The target was a cysteine hydrolase family protein from Microbacterium sp. kSW2-24.

Target sequence: MPLAPLDENVALIVVDLQVATAPRMEQDTLERVVANTNTLAAAFRASGKPVVVATVSGSVPGRTEMTKAHGVSTVPAGGDAPLPSLVTDAADIRIRRAPWSAFAGSDLHDQLSRRGVTQVVVTGVATSIGVESTARDAYALGYSVALPADAVMDFRPDVGAAHLAQIVPLLAEVTTTEELVAALGASGR

Starting nanobody binder, numbered sequentially like the target: QVQLQESGGGLVQAGGSLRLSCAASGTTDSIEWTGWYRQAPGKEREFVAAIRRSGGTMYADSVKGRFTISRDNAKNTVYLQMNSLKPEDTAVYYCAVAVAAGGRYISVWYWGQGTQVTVSS

A model of the two together, with the target as the first chain:
Amino acid sequence: MPLAPLDENVALIVVDLQVATAPRMEQDTLERVVANTNTLAAAFRASGKPVVVATVSGSVPGRTEMTKAHGVSTVPAGGDAPLPSLVTDAADIRIRRAPWSAFAGSDLHDQLSRRGVTQVVVTGVATSIGVESTARDAYALGYSVALPADAVMDFRPDVGAAHLAQIVPLLAEVTTTEELVAALGASGR
Amino acid sequence: QVQLQESGGGLVQAGGSLRLSCAASGTTDSIEWTGWYRQAPGKEREFVAAIRRSGGTMYADSVKGRFTISRDNAKNTVYLQMNSLKPEDTAVYYCAVAVAAGGRYISVWYWGQGTQVTVSS
């Protein structure tokens, strides 16, 4: 289905394109995701729309099969820095949080609500983890969500593909970077 | 288990060069990524450069064009060639590696002890 017109008050949320998440991501695909995210971020800024740069740091206390097997996993010092290739701006909303969702353990919802934001576009990594958790929370909080499939990726491509095909359509419109840029241009008229 | 030994730090005049080395030992087959970080007094540790198992490199903007990361597979050693050094480059430099674990869902990080680089004006 074609992308519906964007809301006037739409924001971009860039999820976890950071030093610590890069090692497990396939390099060429990550470069494309970052390039597409940079294209979207530039278009959002040019249209006066908010850009959120979210990174994960620290840990959450819950016991899991992974913490039993490997101990508590945390982002090392310096690993929550955005990737050098990600273009950021001083006016961007900066979110640093421990939970998977950019909305959890942060003031993101308050910041977007004060700006009258009703729709979010979510990019970044990982499709099944930080991206999906953020999209799920946005949907639950009442936002319309759009997700450019060419600006998200997973370290497990099969898991990422399953989420894009089976879960994300329940939460969001699945779209492309090109369609979103075109939609921003149309709404700016 | 991976152990890292840094070397090559020291005192150098502005405009000078140093080469840092990070020698890895232990179960090095599973290292996915080797990176350099630095920490100046009173500042947070920050990313400098990294090299992937595949050979791809990444640099912080503040060092791009001046620093070069490289790897000698025969010696299990990663190098950071630092040229055109500035007083702002003064820091303790740490080598770090990421090893995949937990079915590739987990990165396990190993750190060296650090080597001091001091750039005098």

All structures and binding effects were predicted from modelled interfaces, not measured.

## Design 1: position 104

The model indicated that R to I at position 104, in CDR3, left the interface about as strong. R104 had only grazed target R24 and F155, whereas I104 packed against target H70 and hydrogen-bonded to R24 through its backbone. Neighbouring binder residues Y105 and I106 both gained and lost contacts, so the changes may have cancelled out. The starting design remained the incumbent.

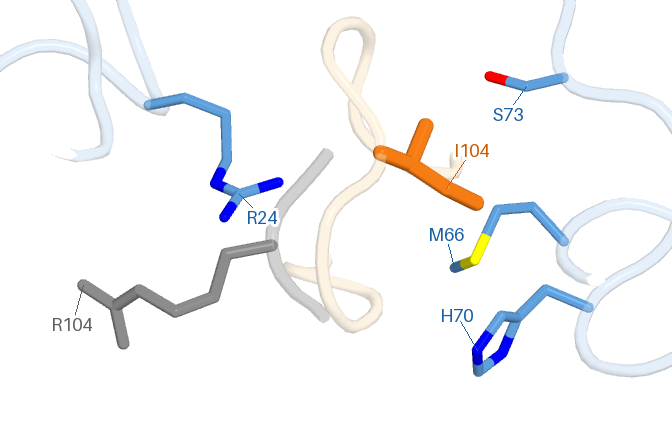
R to I at position 104, with the old binder laid onto the new pose, showing the old side chain in gray, the new in orange and target R24, M66, H70 and S73 in blue. Throughout, dashed lines are the polar contacts of just the one model drawn; the text goes by what most predictions agree on, which may be fewer bonds.

## Design 2: position 107

The model suggested that S to R at position 107 severely hindered recognition of the target. S107 in CDR3 had hydrogen-bonded to target R24, and the variant could not be placed reliably. A long, positive side chain beside another arginine plausibly brought crowding and repulsion. The replacement was dropped.

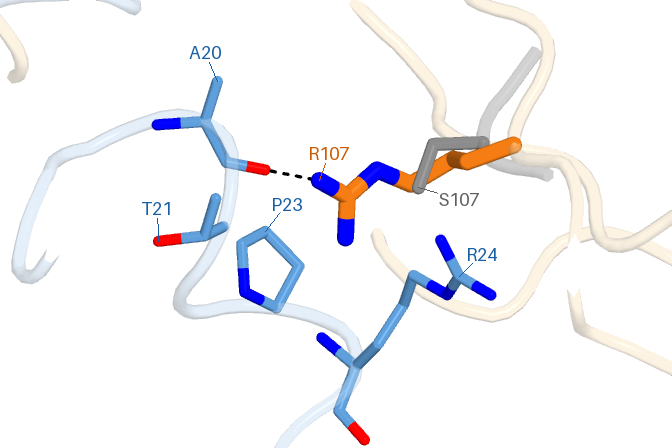
S to R at position 107, with target A20, T21, P23 and R24.

## Design 3: position 52

After S replaced R at position 52, predicted binding deteriorated. From CDR2, R52 had hydrogen-bonded to the backbone of target A22 and M25 and packed against Q27. S52 touched only target P23, and binder framework residues Y37 and F47 lost contact with target V19 and P84, respectively. Serine was probably too short to reach those backbone groups, and R52 was retained.

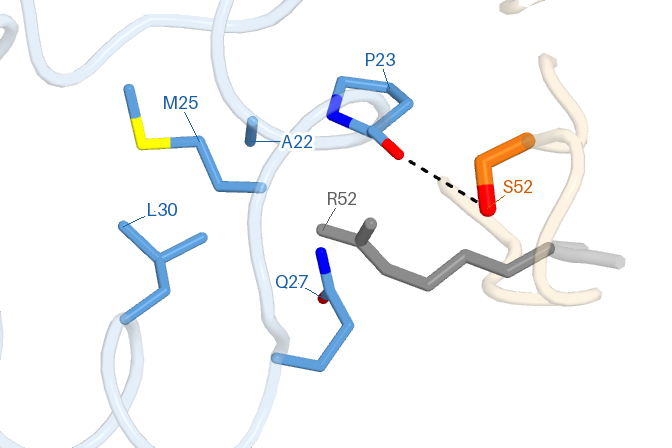
R to S at position 52, with target A22, P23, M25, Q27 and L30.

## Design 4: position 54

The change from S to D at position 54 seemed to hurt predicted binding. S54 in CDR2 had made only marginal contact with target Q27, yet the variant had no dependable pose. That contact did not explain the loss, and the incumbent stood.

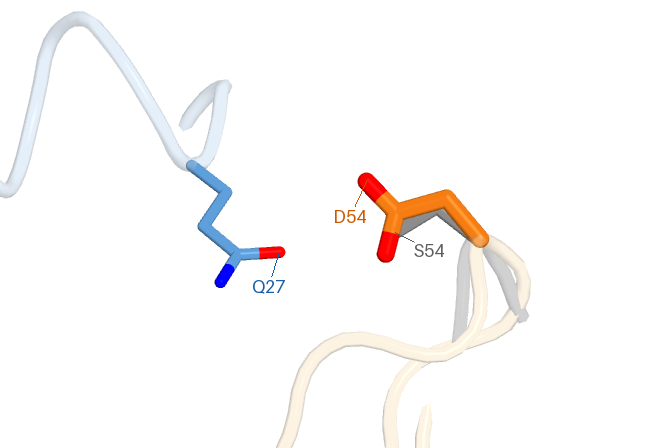
S to D at position 54 near target Q27, with the variant laid onto the earlier pose.

## Design 5: position 52

R to M at position 52 was predicted to make the binder less potent than the incumbent. M52 packed against target P23 and Q27 but lacked arginine's hydrogen bonds to the target backbone, and binder Y105 lost its bond to target R24. Taken with serine, this suggested that the position needed both reach and a hydrogen-bond donor. Methionine was not kept.

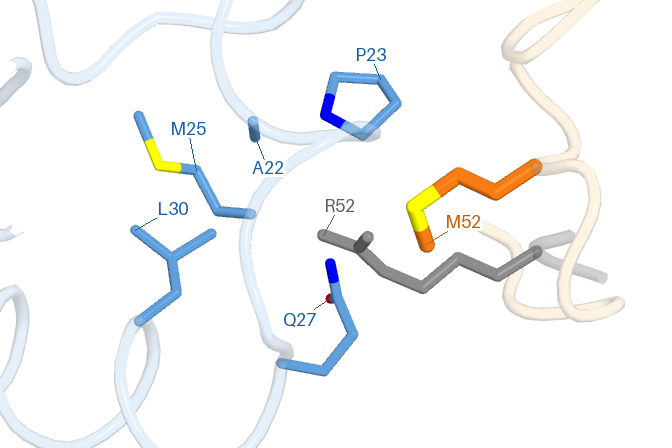
R to M at position 52, with target A22, P23, M25, Q27 and L30.

## Design 6: position 109

With W to Y at position 109, computed binding stayed about level. W109 in CDR3 had rested against target A20, P23 and P76. The smaller Y109 kept P76 and hydrogen-bonded to the A20 backbone, apparently trading some packing for a polar contact. The incumbent was unchanged.

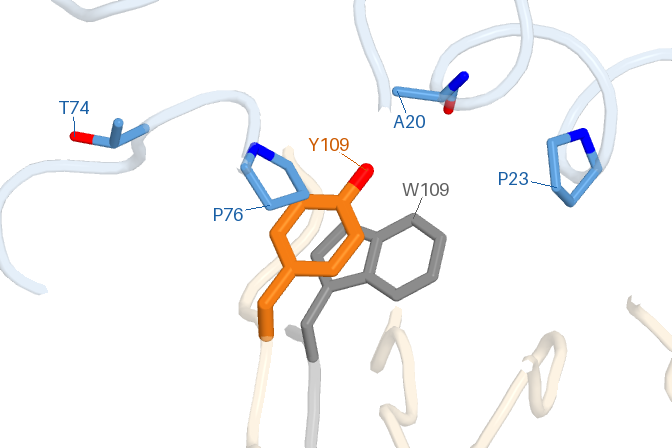
W to Y at position 109, with target A20, P23, T74 and P76.

## Design 7: positions 54, 102, 104 and 105

According to the model, combining S to P at position 54, G to L at 102, R to K at 104 and Y to F at 105 weakened the interface. Only Y105 had been substantially engaged, packing against target F155 and R156 and bonding to R24 through its backbone. The variant's pose was uncertain, no single replacement could be blamed, and none was kept.

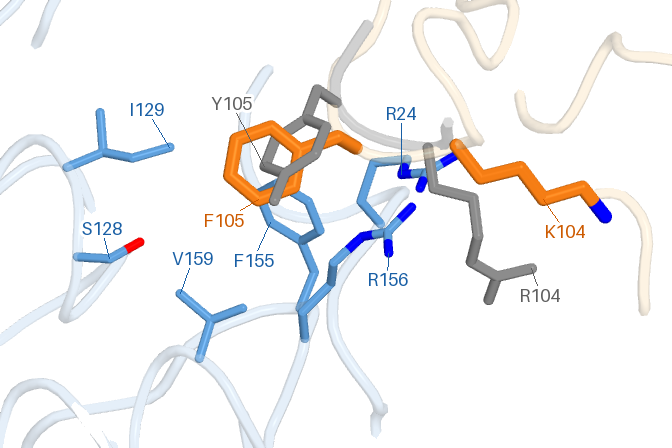
Y to F at position 105 and R to K at 104, with target R24, I129, F155 and R156.

## Design 8: position 52

The model suggested that R to Y at position 52 enhanced recognition of the target. Y52 gave up arginine's bond to target M25 but kept a hydrogen bond to the A22 backbone and packed against A22, P23 and Q27. Binder T57 also gained a backbone hydrogen bond to target Q27. Tyrosine appeared to supply the reach and donor that serine and methionine had not offered together, with a flat ring for packing. This design became the incumbent.

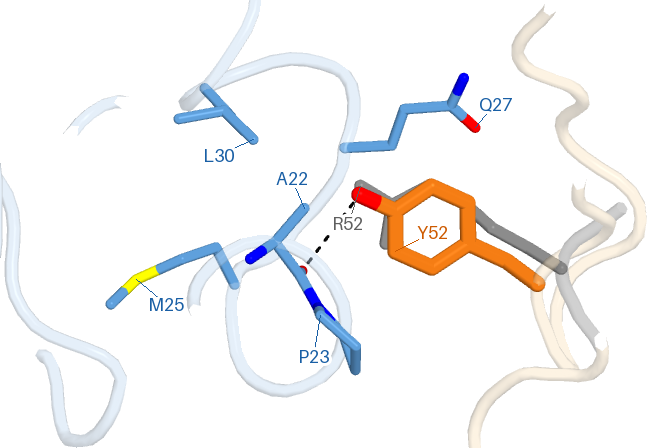
R to Y at position 52, with target A22, P23, M25, Q27 and L30.

## Design 9: position 98

Modelled binding declined after A to I at position 98, at the base of CDR3. Both residues packed against target P23, but with isoleucine, binder W109 lost P23 and binder T57 lost its bond to target Q27. Despite new contacts elsewhere, the branched side chain may have crowded a spot that alanine already filled. A98 was retained.

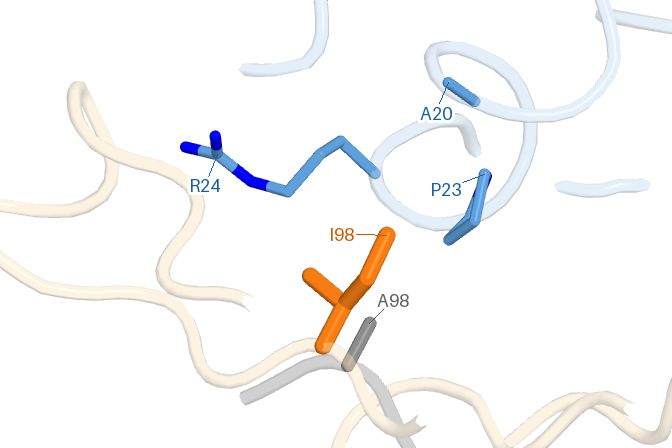
A to I at position 98, with target A20, P23 and R24.

## Design 10: position 105

The change from Y to P at position 105 appeared to help predicted binding greatly. Y105 had packed against target F155 and R156, with a backbone hydrogen bond to R24, whereas P105 packed against target I129. Binder E32 gained packing on target P23 and a salt bridge to R24, and binder A100 also met R24, while binder G102 and I106 lost contacts with target H70 and M66, respectively. A compact nonpolar residue may have let CDR3 settle differently around R24. This design, carrying Y52 and P105, became the incumbent.

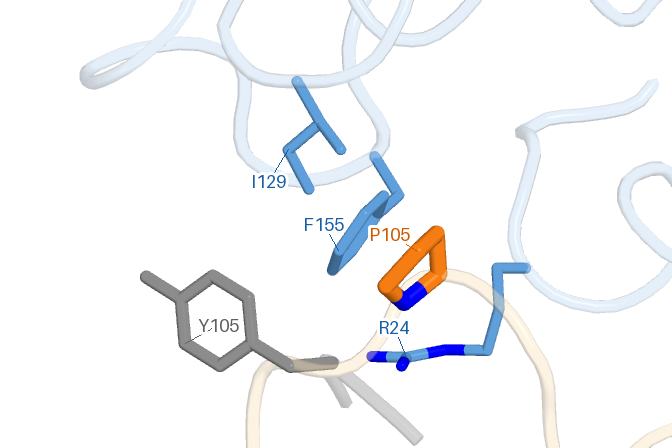
Y to P at position 105, with the old binder laid onto the new pose, near target R24, I129 and F155.

## Design 11: positions 98, 101, 102 and 106

Together, A to K at position 98, A to L at 101, G to F at 102 and I to R at 106 were predicted to make the binder far less potent. In the incumbent, A98 touched target P23, A101 touched H70, G102 bonded to R24 through its backbone, and I106 packed against A20, T21 and V75. The variant had no reliable pose. Added bulk and charge in this closely fitted loop were plausible causes, though they could not be separated. All were discarded.

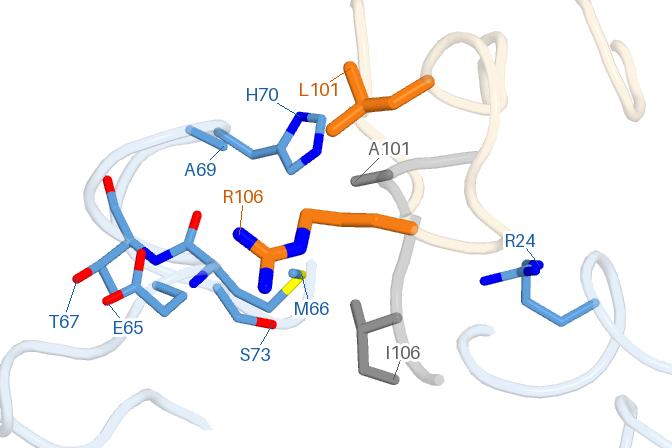
I to R at position 106 and A to L at 101, with the variant laid onto the earlier pose, near target R24, M66, H70 and S73.

## Design 12: positions 100, 102, 104 and 108

With A to T at position 100, G to V at 102, R to D at 104 and V to P at 108, computed binding fell sharply. Binder A100, G102 and R104 had all contacted target R24, and R104 had also reached M66, G71 and S73. The model could not confidently place the variant. The set may have disrupted the loop's fit around R24, with no one replacement singled out, and the incumbent stood.

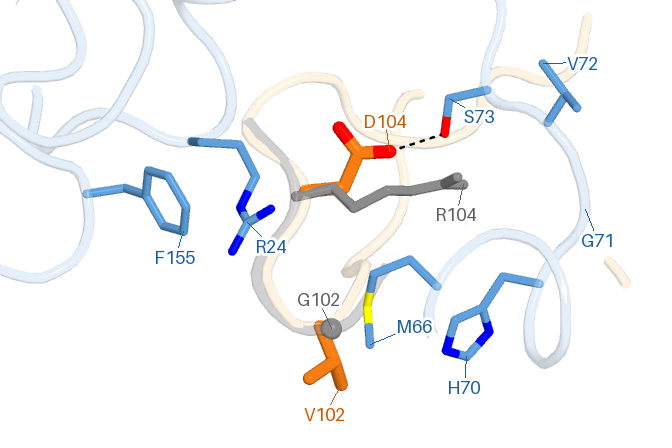
R to D at position 104 and G to V at 102, with target R24, M66, H70, G71 and S73.

## Design 13: positions 32, 103, 104 and 109

The model indicated that E to L at position 32, G to N at 103, R to Y at 104 and W to Y at 109 jointly strengthened the interface. Y104 preserved the contacts of R104 and added packing against target H70 and a hydrogen bond to the T67 backbone. L32 in CDR1 kept target P23 but lost the salt bridge to R24, N103 remained peripheral like the glycine before it, and Y109 kept target P76 but lost P23. The added contacts were suggestive, but the gain could be credited only to the set, which was carried forward in the new incumbent.

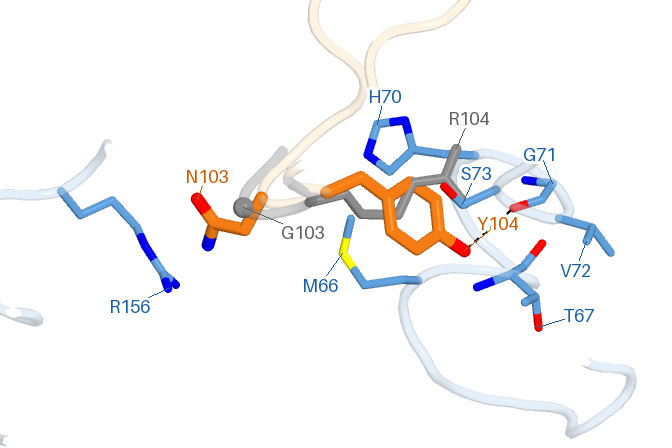
R to Y at position 104 and G to N at 103, with target M66, T67, H70, G71, S73 and R156.

## Design 14: position 109

The model suggested that Y to P at position 109 strongly impaired recognition of the target. P109 still touched target P76, as tyrosine had, but binder A100 lost target R24 and binder Y104 lost target H70. Since tryptophan and tyrosine had performed alike, the loss of an aromatic ring or proline's backbone constraint may have unsettled CDR3. Y109 was retained.

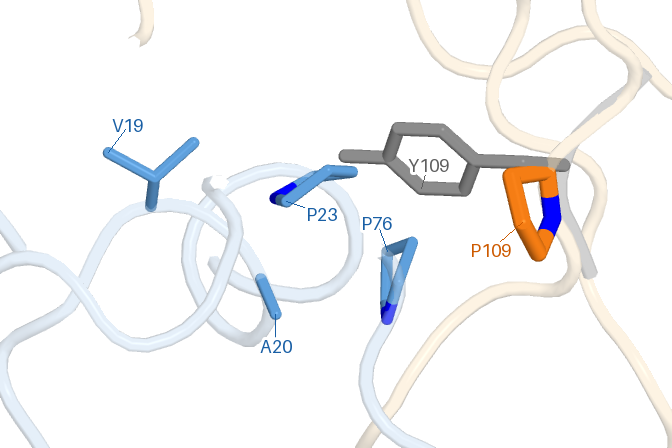
Y to P at position 109, with target V19, A20, P23 and P76.

## Design 15: position 104

Predicted binding deteriorated greatly after Y to P at position 104, and no trustworthy pose emerged. Y104 had packed against target M66, H70 and S73, hydrogen-bonded to the T67 and G71 backbone, and bonded to R24 through its own backbone. Proline lacks tyrosine's reach and hydroxyl, and beside binder P105 it may also have overconstrained the loop. It was not kept.

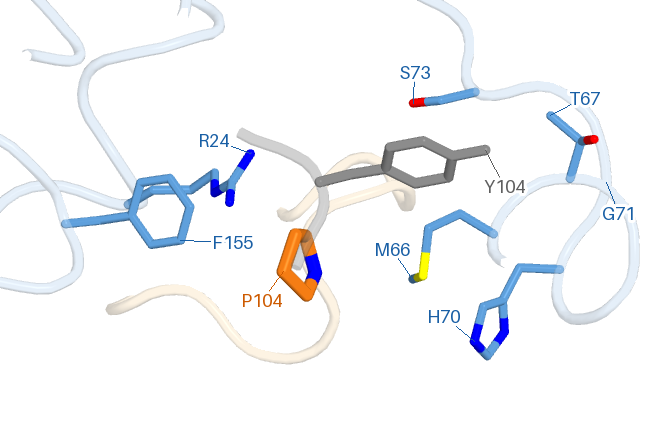
Y to P at position 104, with target R24, M66, T67, H70, G71 and S73.

## Design 16: position 104

The change from Y to W at position 104 seemed to hurt modelled binding. W104 kept the backbone bond to target R24, packed against E65, M66, A69 and H70, and hydrogen-bonded to H70. However, it lost target T67, G71 and S73, and binder I106 came away from target A20 and T21. The larger ring apparently sat differently and shifted the loop, so Y104 stayed.

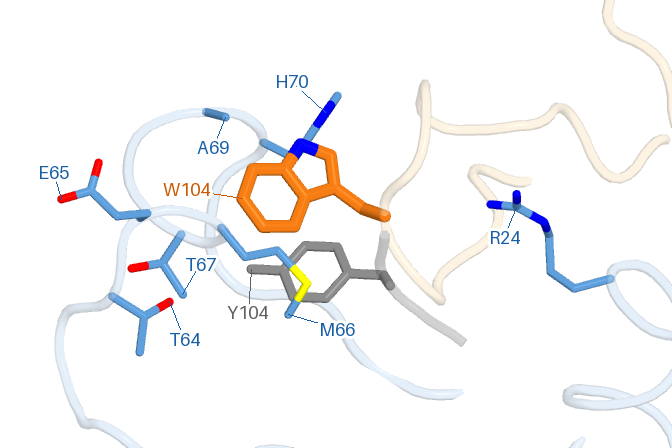
Y to W at position 104, with target R24, E65, M66, T67, A69 and H70.

## Design 17: positions 32, 33, 105 and 109

The combination of L to W at position 32, W to Y at 33, P to W at 105 and Y to I at 109 was expected to leave the binder far less potent. L32 and W33 had covered target P23, P105 had met I129 and F155, and Y109 had rested on P76. With these separate patches altered at once, the variant could not be positioned with confidence and the cause remained unresolved. The incumbent was kept.

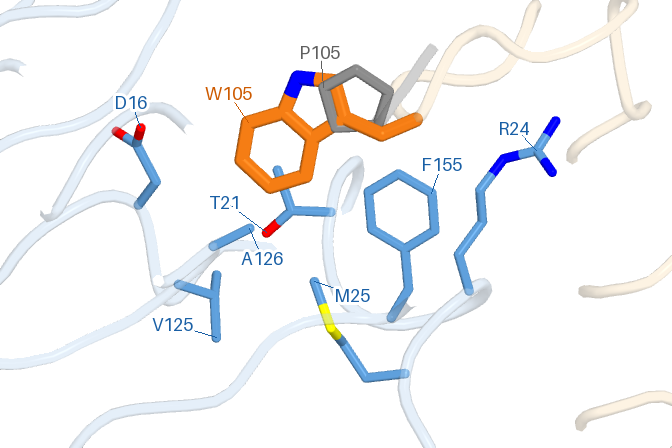
P to W at position 105, with target D16, T21, R24, M25 and F155.

## Design 18: position 105

With P to L at position 105, computed binding held roughly steady. L105 packed against target I129 and F155, as proline had, and also reached T21. This suggested that modest size and nonpolar character mattered more here than proline's rigidity. P105 was retained.

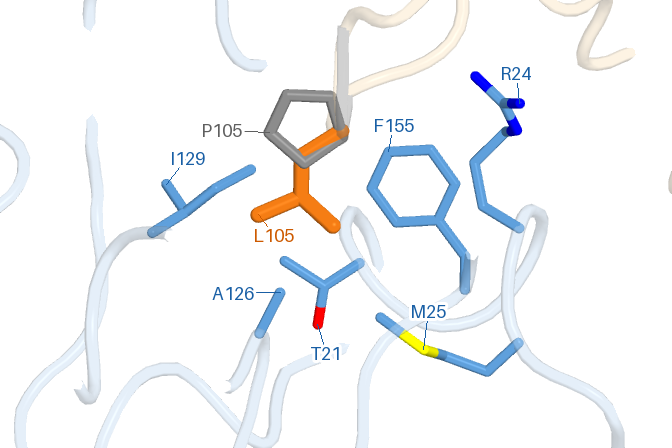
P to L at position 105, with target T21, R24, I129 and F155.

## Final design and target preferences

Design 13 was the best overall, with a confidently modelled interface and far better predicted binding than the start. It carried L32, Y52, N103, Y104, P105 and Y109.

Final sequence: QVQLQESGGGLVQAGGSLRLSCAASGTTDSILWTGWYRQAPGKEREFVAAIYRSGGTMYADSVKGRFTISRDNAKNTVYLQMNSLKPEDTAVYYCAVAVAAGNYPISVYYWGQGTQVTVSS

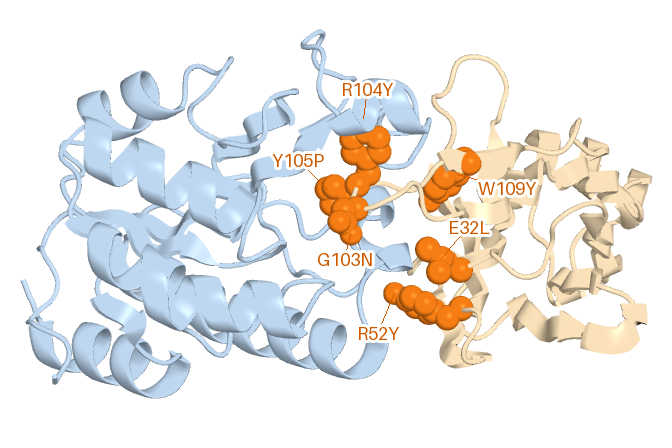
The final complex, with the target in pale blue, the binder in pale orange and side chains that differ from the start as orange spheres.

The predictions favored a binder that enclosed target A22, P23 and R24. Binder L32, W33, Y52 and A98 covered P23, while A100 and the backbones of G102 and Y104 engaged R24. A salt bridge to R24 was not essential. At the margins, binder R45, F47 and M58 packed against target V19, A77, L83 and P84.

At binder position 52, the predictions favored tyrosine, which both packed and bonded to the target backbone, over arginine, serine or methionine. At 104, tyrosine spanned the target segment from M66 to S73 better than tryptophan or proline. Position 105 suited proline or leucine against target I129 and F155, position 109 suited an aromatic ring on target P76, and position 98 suited alanine over isoleucine.

The predictions argued against aspartate at binder position 54, arginine at 107 and proline at 104 or 109. Every set that enlarged binder G102 also fared worse, although that replacement was never tested alone.